Interviewer: A histidine on a helix sits amid this site on a Bacillaceae restriction endonuclease, and a 70-residue minibinder faces it.

The target: MRVEEAQNRRLERSKIKEDFNHLFSMTNPHKRGKALENVLNNLFKNYGVLIRESFALNGTDGEGIIEQIDGVIELDNRIFLVEMKWWDKPVGVGEVSHHLVRIFNRGHACGIFISTSPFTQPAVTVCKESLSKALIVLVNLEEIYKVLDQEGDLNEYLKRKIQAAIINKEPLHFPV

The starting binder: SDIDDLSPAQLGRRIRRLERRRYGDDDDDDDEDEEEDDAEDEVLLNRGQKNGEFMREFLRYLKEYLRELQ

Co-folded model of the target and the binder:
């Protein structure tokens, strides 16, 4: 990578960090949720892994399914459907199962679930029990922020979480 | 019990509502998100149930979880 391009990426990343910090001062949950999607997808774009931003998938028969996907990234030749949730409540089985079903309905998709709140132990367990059929990685937003704040390698961070899910059956792993 | 008679969408909704009660406040702020989840589940879960052996096993797992949660 040329020096000028690397400097531009660092400057862009600094602006994304400012946008990330702004999220914590927002009070409207719907506006904050949309802003979170934009911040995270811009970060994924900066790190070169973004395939698609937030979209809704309508059925091809005109009046079919509406499916909401917050982002799509590619890492190590795998496609990950990304769910992004800014919540005060713990993320339970109901929420992770909802994302798991999106993955199950696609032959070769993987998943990432990013949350501001903790995952309940039953939520982690259902994701672990599903790993033989669907690769899913659970992420606390705080972890991404720490990587960004420490000027770390987001791609390496995500790779370590993916390896833990595959090798150790740990869908919620904290690379330290 | 009624759990075996629930549609997959009803199952997902029941689990989400009981978990919100158990692990958080019963605040109404999440109702809009719940309606979107129900609509998506109605299609994806019900479609999967009819044609997928794994999906049927997954739904069985969720029914057992709901029994423990109640």
């Amino acid at each position: 990578m040329r020096v000028e391009e690397a400097q531009n990426r660092r400057l862009e990343r600094s602006k994304i960090k400012e946008d990330f910090n702004h999220l914590f001062s927002m009070t409207n949950p719907h506006k904050r949720g949309k802003a979170l999607e934009n911040v995270l997808n811009n970060l994924f774009k900066n790190y070169g892994v973004l395939i698609r931003e937030s979209f809704a998938l309508n059925g091809t028969d005109g009046e079919g399914i509406i499916e909401q996907i917050d982002g799509v990234i590619e890492l190590d030749n795998r496609i990950f459907l990304v769910e992004m949730k800014w919540w005060d409540k713990p993320v339970g089985v109901g929420e992770v199962s909802h994302h798991l079903v999106r993955i199950f309905n696609r032959g070769h998709a993987c998943g990432i679930f990013i949350s501001t709140s903790p995952f309940t132990q039953p939520a982690v367990t259902v994701c672990k029990e599903s790993l033989s059929k669907a690769l899913i990685v659970l992420v606390n937003l705080e972890e991404i922020y720490k990587v960004l704040d420490q000027e770390g390698d987001l791609n390496e961070y995500l790779k370590r979480k993916i390896q833990a899910a595959i090798i150790n059956k740990e869908p919620l792993h904290f690379p330290v | 019990s009624d759990i075996d008679d629930l549609s997959p969408a009803q199952l997902g909704r029941r689990i989400r509502r009981l978990e919100r009660r158990r692990y958080g406040d019963d605040d109404d702020d999440d109702d809009e998100d719940e309606e979107e989840d129900d609509a998506e589940d109605e299609v994806l879960l019900n479609r999967g149930q009819k044609n997928g052996e794994f999906m049927r096993e997954f739904l069985r797992y969720l029914k057992e979880y709901l029994r423990e949660l109640q």

How do they meet?

Designer: These structures and binding effects all come from computation, not experiment. The binder's first helix meets target Val93 and Gly94, its second covers that histidine, His98, and its third lies along Ser97 and Phe104. Below, edited residues are the binder's, and their contact partners are the target's.

Interviewer: Would Glu19Gln with Gly24Gln tighten or loosen the grip?

Designer: Loosen it greatly, by prediction, leaving no reliable pose. Glu19, in the first helix, hydrogen-bonds to the backbone of Val93 and Gly94, while loop residue Gly24 only grazes Lys89. Neutral glutamine may suit that backbone less, though either edit could be responsible.

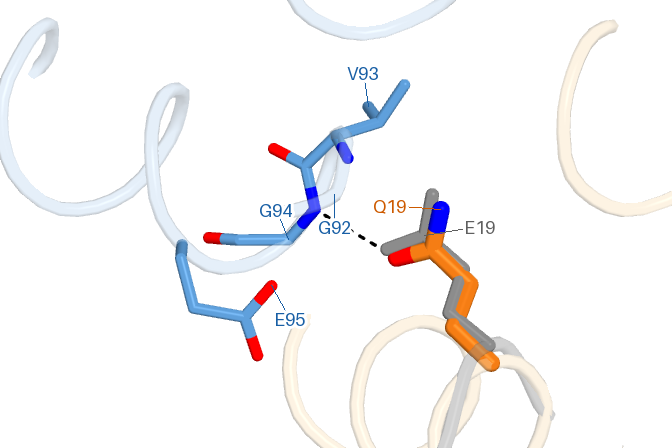
Glu19Gln beside target Gly92, Val93, Gly94 and Glu95, with the old side chain gray, the new orange and the target blue. The close-ups each come from a single predicted structure, whose polar contacts are dashed; a bond that most other predictions lack is treated as absent in the text.

Interviewer: How would you categorise Tyr23Gly, Leu45Val and Tyr65Asn?

Designer: Strongly affinity-reducing in the model, with no dependable placement. Each helix gives up bulk: Tyr23 against Pro90 and Thr120, Leu45 against Val101, and Tyr65 against Val93 and Pro122. Smaller replacements probably leave these surfaces uncovered.

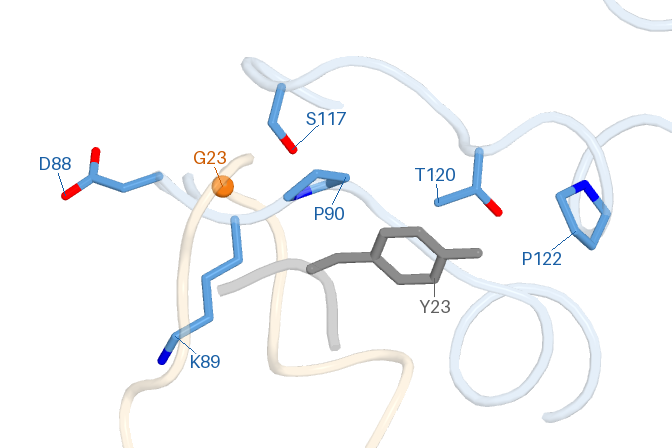
Tyr23Gly, overlaid on the earlier pose, near target Pro90 and Thr120.

Interviewer: Will Glu32Asp, Tyr61Phe and Leu62Met let it engage more strongly?

Designer: No, less strongly, the prediction says, and the pose changes. In the third helix, residue 61 leaves Val126 and Glu129 for Val101, Phe104 and Asn105, and Met62 adds Val101 to Ser97. Asp32 gains a salt bridge with Lys89, but the new contacts apparently don't compensate.

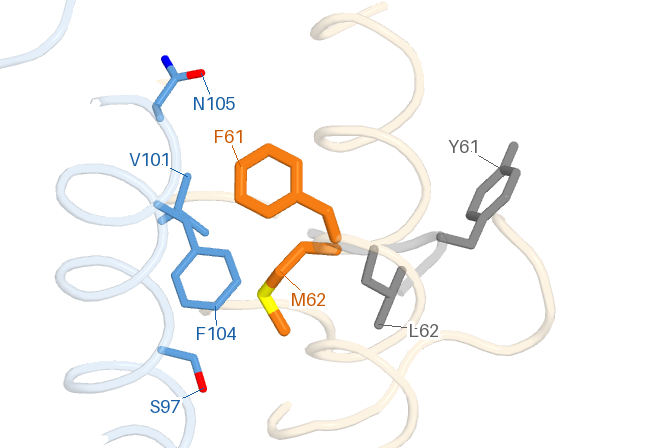
Tyr61Phe and Leu62Met near target Ser97, Val101 and Phe104, with the old binder overlaid on the new pose.

Interviewer: Would an Asp37Gln, Asp41Leu, Phe54Ile variant bind better or worse?

Designer: Better, as predicted, so it becomes the working design. In the second helix, Gln37 replaces a like-charge encounter with Glu95 by a hydrogen bond. Leu41 trades a hydrogen bond to His98 for packing against His98 and Val101. Ile54 keeps its contacts with Phe104 and Lys133. Less repulsion and more nonpolar cover plausibly help together.

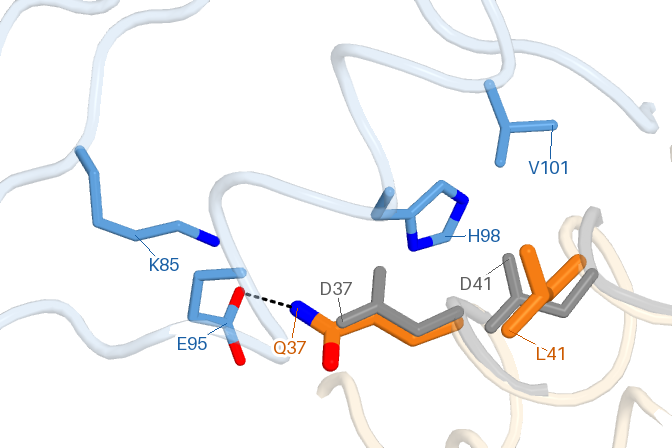
Asp37Gln and Asp41Leu beside target Glu95, His98 and Val101.

Interviewer: Do Ile15Phe, Glu40Tyr and Leu62Asn improve recognition?

Designer: No, predicted recognition worsens sharply, and no pose is trustworthy. Tyrosine cannot reproduce the salt bridge from second-helix Glu40 to Arg102. Phenylalanine may also crowd Val93, where Ile15 rests, and Leu62's spot beside Ser97 turns polar.

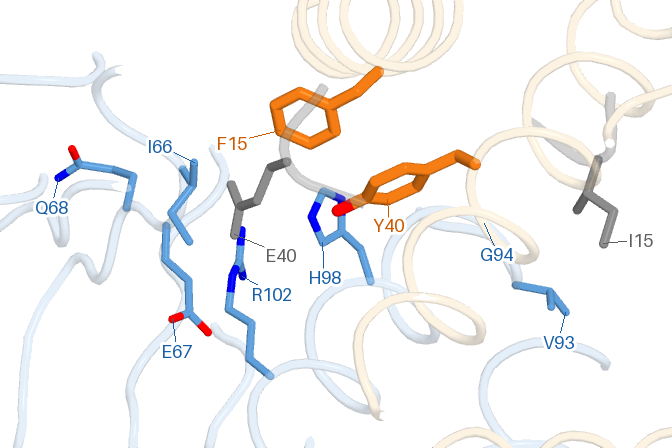
Glu40Tyr and Ile15Phe, overlaid on the earlier pose, near target Val93, His98 and Arg102.

Interviewer: What do Phe58Tyr and Leu62Asn do to the grip?

Designer: They loosen it considerably in the model. Third-helix Phe58 nestles among Ser97, Leu100, Val101, Phe104 and Val126, whereas tyrosine only brushes Ser97 and Val101. Asn62 makes scant contact, and binder Ile15 leaves Val93. Added polarity probably suits this greasy patch poorly.

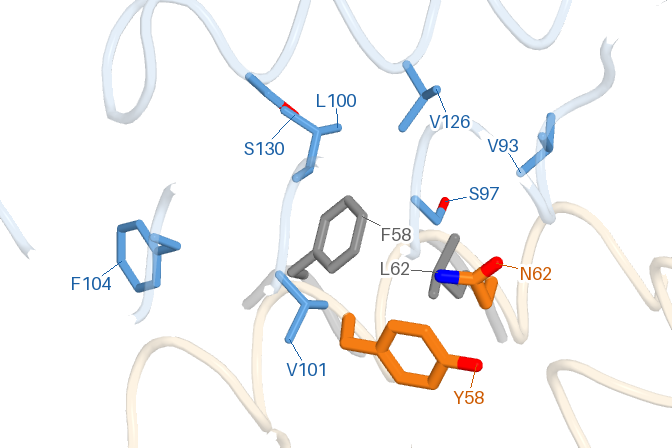
Phe58Tyr and Leu62Asn near target Ser97, Leu100 and Phe104.

Interviewer: Which category fits Glu19Gln, Gln37Glu and Phe58Leu?

Designer: Heavily affinity-reducing, by prediction, with no credible pose. The edits neutralise the backbone-binding Glu19, restore negative charge near Glu95 and remove a well-packed ring. Their shares can't be separated.

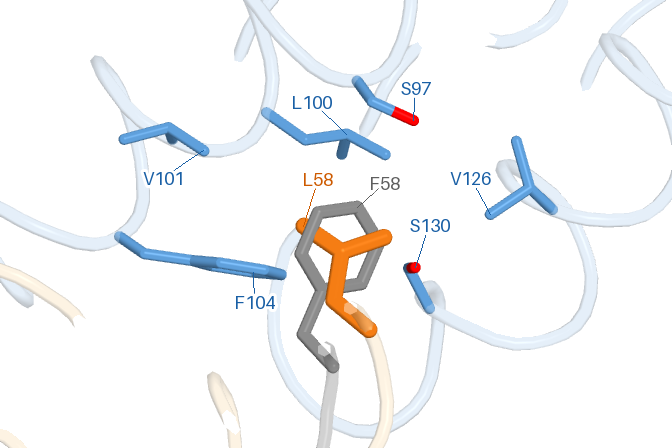
Phe58Leu near target Leu100, Val101 and Phe104.

Interviewer: Will Gly12Leu and Ile54Thr strengthen engagement?

Designer: Yes, the model has it engaging more strongly, and both enter the working design. Leu12, in the first helix, skims Gly94, Ser97 and Val101, where glycine had no steady contact. Thr54 retains Phe104 and Lys133, and binder Leu44 gains Asn105. Leucine might also steady the helix, but the contacts explain little.

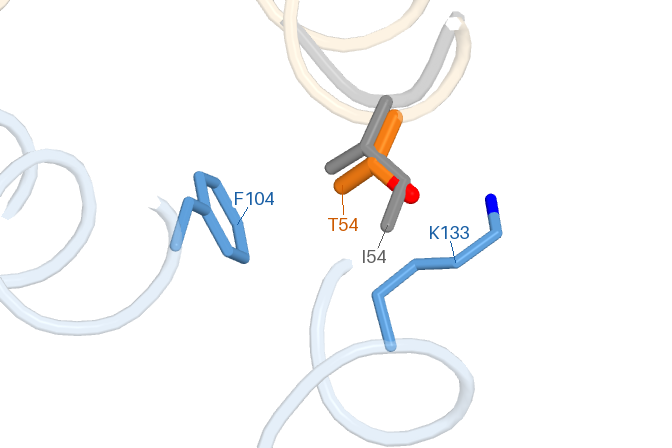
Ile54Thr beside target Phe104 and Lys133.

Interviewer: Better or worse with Leu12Met, Arg16Gln and Phe58Tyr?

Designer: Predicted binding is worse than the working design's. Met12 rests on Gly94 and Ser97, and residue 16 exchanges contact with Glu95 for a hydrogen bond to Gly94's backbone. Tyr58 hydrogen-bonds to Ser97 but loses Val101, and binder Leu62 leaves Ser97. The new bonds may not repay the lost packing.

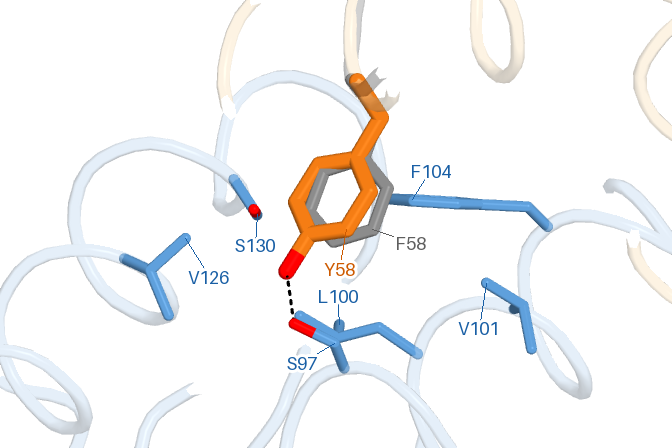
Phe58Tyr among target Ser97, Leu100, Phe104 and Val126.

Interviewer: Is recognition improved by Glu32Asp, Phe58Leu and Tyr61Phe?

Designer: No, computed recognition is about the same, so the working design stands. Leu58 keeps only Phe104, while Phe61 adds Val93 and Thr125 to Val126 and Glu129, perhaps compensating. Asp32 has no steady partner.

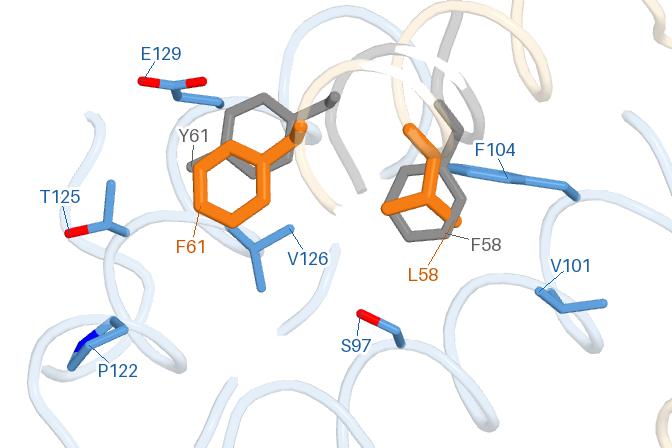
Phe58Leu and Tyr61Phe near target Phe104, Thr125 and Val126.

Interviewer: Tighter or looser with Glu19Phe and Leu41Ser?

Designer: Far looser, by prediction. Phe19 lies against Pro90, Gly92 and Thr120 but cannot make glutamate's backbone hydrogen bonds, and binder Tyr23 loses Pro90 and Thr120, possibly displaced. Ser41 swaps packing on His98 for a hydrogen bond.

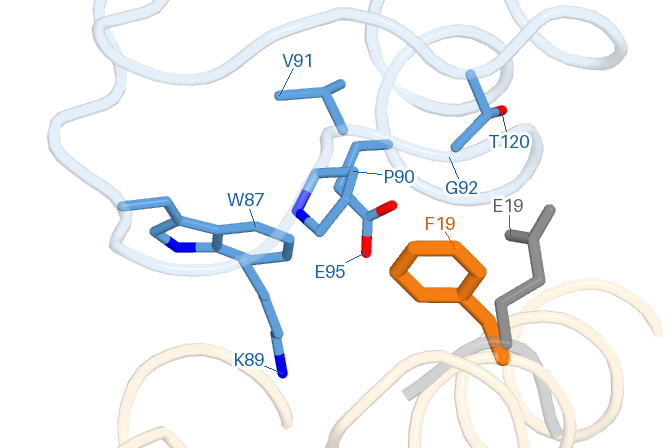
Glu19Phe beside target Pro90, Gly92 and Thr120.

Interviewer: How do you class Glu32Gln, Phe58Glu and Leu62Arg?

Designer: As severely affinity-reducing in the model, which finds no convincing pose. Residue 32 only grazes His30, so the likelier cause is placing two charges at the largely nonpolar patch beneath the third helix.

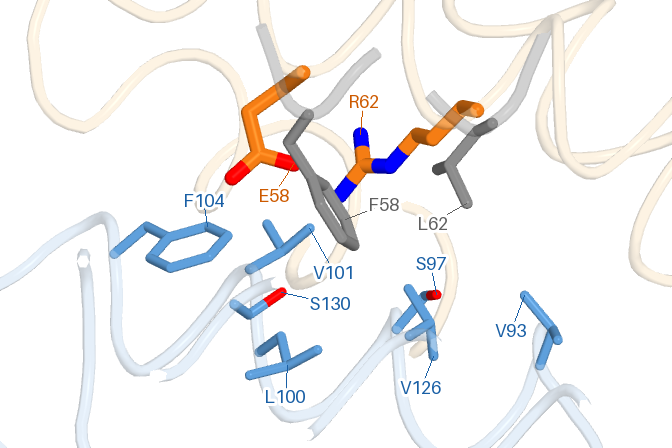
Phe58Glu and Leu62Arg, overlaid on the earlier pose, near target Ser97, Leu100 and Phe104.

Interviewer: Will it engage more strongly with Arg20Pro, Glu32Val and Met55Leu?

Designer: No, less strongly, as computed. Pro20 gives up a salt bridge with Glu95 and may distort the first helix. In the third, Leu55 loses methionine's contacts with Val101 and Phe104. Val32 reaches Trp87, evidently not enough to compensate.

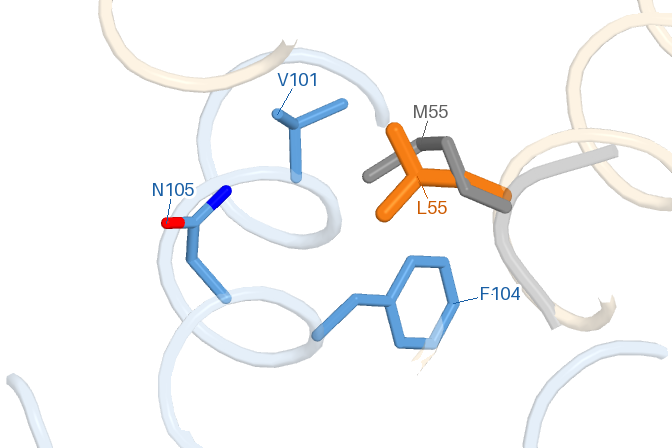
Met55Leu near target Val101, Phe104 and Asn105.

Interviewer: How does an Ile15Met, Glu32Arg, Val43Ile variant compare?

Designer: It is predicted to bind worse. Met15 still meets Val93, Ile43 still meets Ile66, and Arg32 has no steady partner. Binder Arg16 even gains a hydrogen bond to His98, so the contacts don't explain the decline.

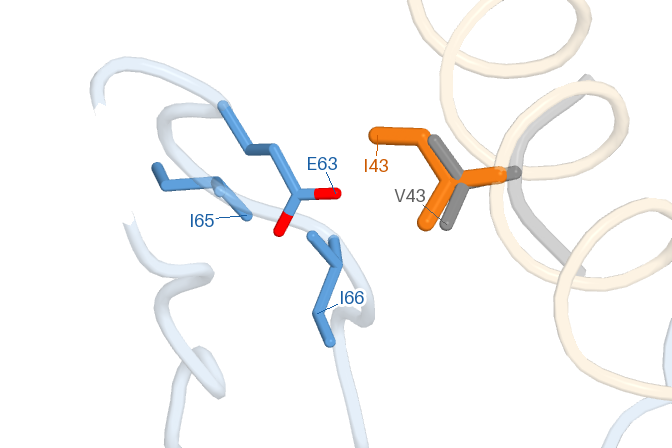
Val43Ile beside target Ile66.

Interviewer: Do Arg16Ala, Glu40Asp and Tyr61Arg aid recognition?

Designer: No, modelled recognition worsens greatly, in a different pose. Asp40 keeps a hydrogen bond to His98 but loses Arg102 and Gln68's backbone, perhaps being too short. Ala16 loses Glu95. Arg61 pairs with Glu129 but approaches the like-charged Lys128.

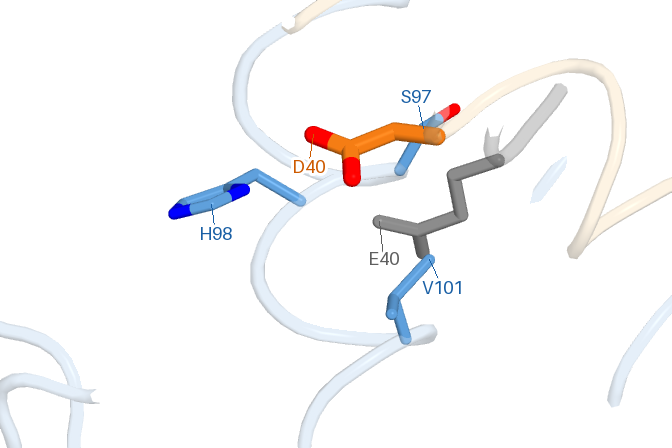
Glu40Asp near target Ser97, His98 and Val101, with the old binder overlaid on the new pose.

Interviewer: Would Glu19Lys, Glu40Leu and Leu41Ile tighten the hold or loosen it?

Designer: Loosen it a lot, the model says. Lys19 finds Glu95 and Pro90's backbone but abandons Val93 and Gly94. Leu40 keeps only Ile66, while Ile41 covers His98 and Val101. Losing both glutamates' polar bonds is the probable cost.

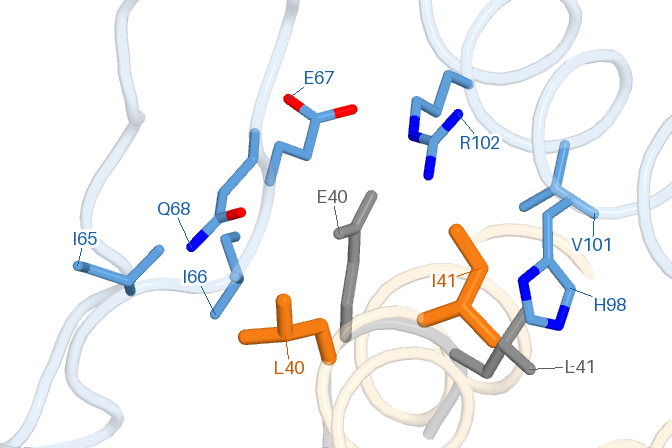
Glu40Leu and Leu41Ile near target Ile66, His98, Val101 and Arg102.

Interviewer: What is the category for Arg20Ile, Glu32Leu and Arg47Ala?

Designer: Roughly affinity-neutral, by prediction, and none is kept. Salt bridges from Arg20 to Glu95 and Arg47 to Glu63 disappear, and Leu32 has no steady contact. Ile20 leans on Lys89 and binder Arg16 pairs with Glu95, which may offset the losses.

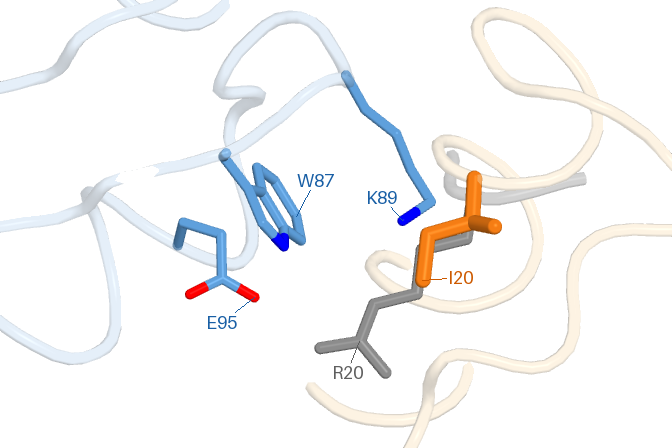
Arg20Ile near target Lys89 and Glu95.

Interviewer: Will Val43Pro, Asn51Gln and Tyr61Met make engagement stronger?

Designer: Yes, stronger in the prediction, and all are kept. Pro43 leaves Ile66, residue 51 has no steady partner either way, and Met61 keeps Glu129 but loses Val126. Binder Leu41 regains Val101, yet the contacts don't clearly explain the gain.

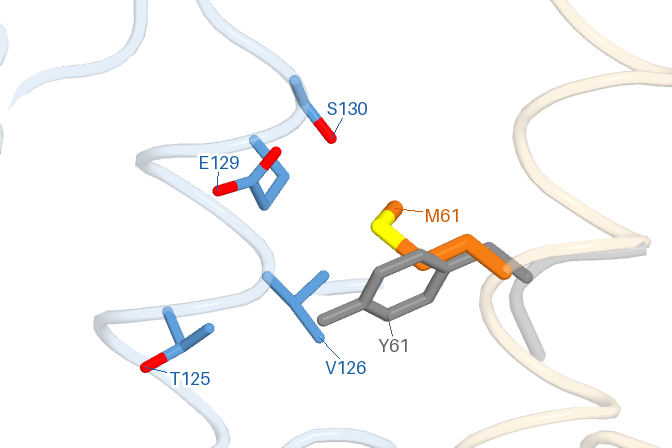
Tyr61Met near target Val126 and Glu129.

Interviewer: Which design comes out best overall?

Designer: That one, predicted to bind far better than the start, with a confidently modelled interface. It carries Gly12Leu, Asp37Gln, Asp41Leu, Val43Pro, Asn51Gln, Phe54Thr and Tyr61Met.

Its sequence: SDIDDLSPAQLLRRIRRLERRRYGDDDDDDDEDEEEQDAELEPLLNRGQKQGETMREFLRMLKEYLRELQ

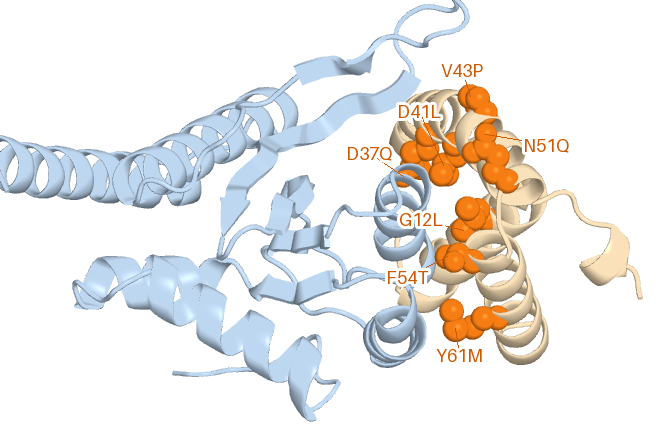
The final complex, with the target pale blue, the binder pale orange and side chains changed from the start as orange spheres.

Interviewer: So what does this target want?

Designer: Every round combines edits, so single positions are inferences. The predictions favor two binder glutamates: Glu19 against the backbone of target Val93 and Gly94, and Glu40 reaching His98 and Arg102. Every variant replacing either fares far worse in the model. They favor a neutral hydrogen-bonding side chain at 37, facing Glu95, and leucine at 41, over His98 and Val101.

They also favor nonpolar cover from binder Ile15, Leu44, Leu45, Met55 and Phe58 across target Val93, Leu100, Val101 and Phe104, with Tyr23 and Tyr65 against the target's prolines. Positions 54 and 61 need no ring. Avoid negative charge at 37, polar or charged side chains at 58 and 62, and stripping bulk from several packing positions at once.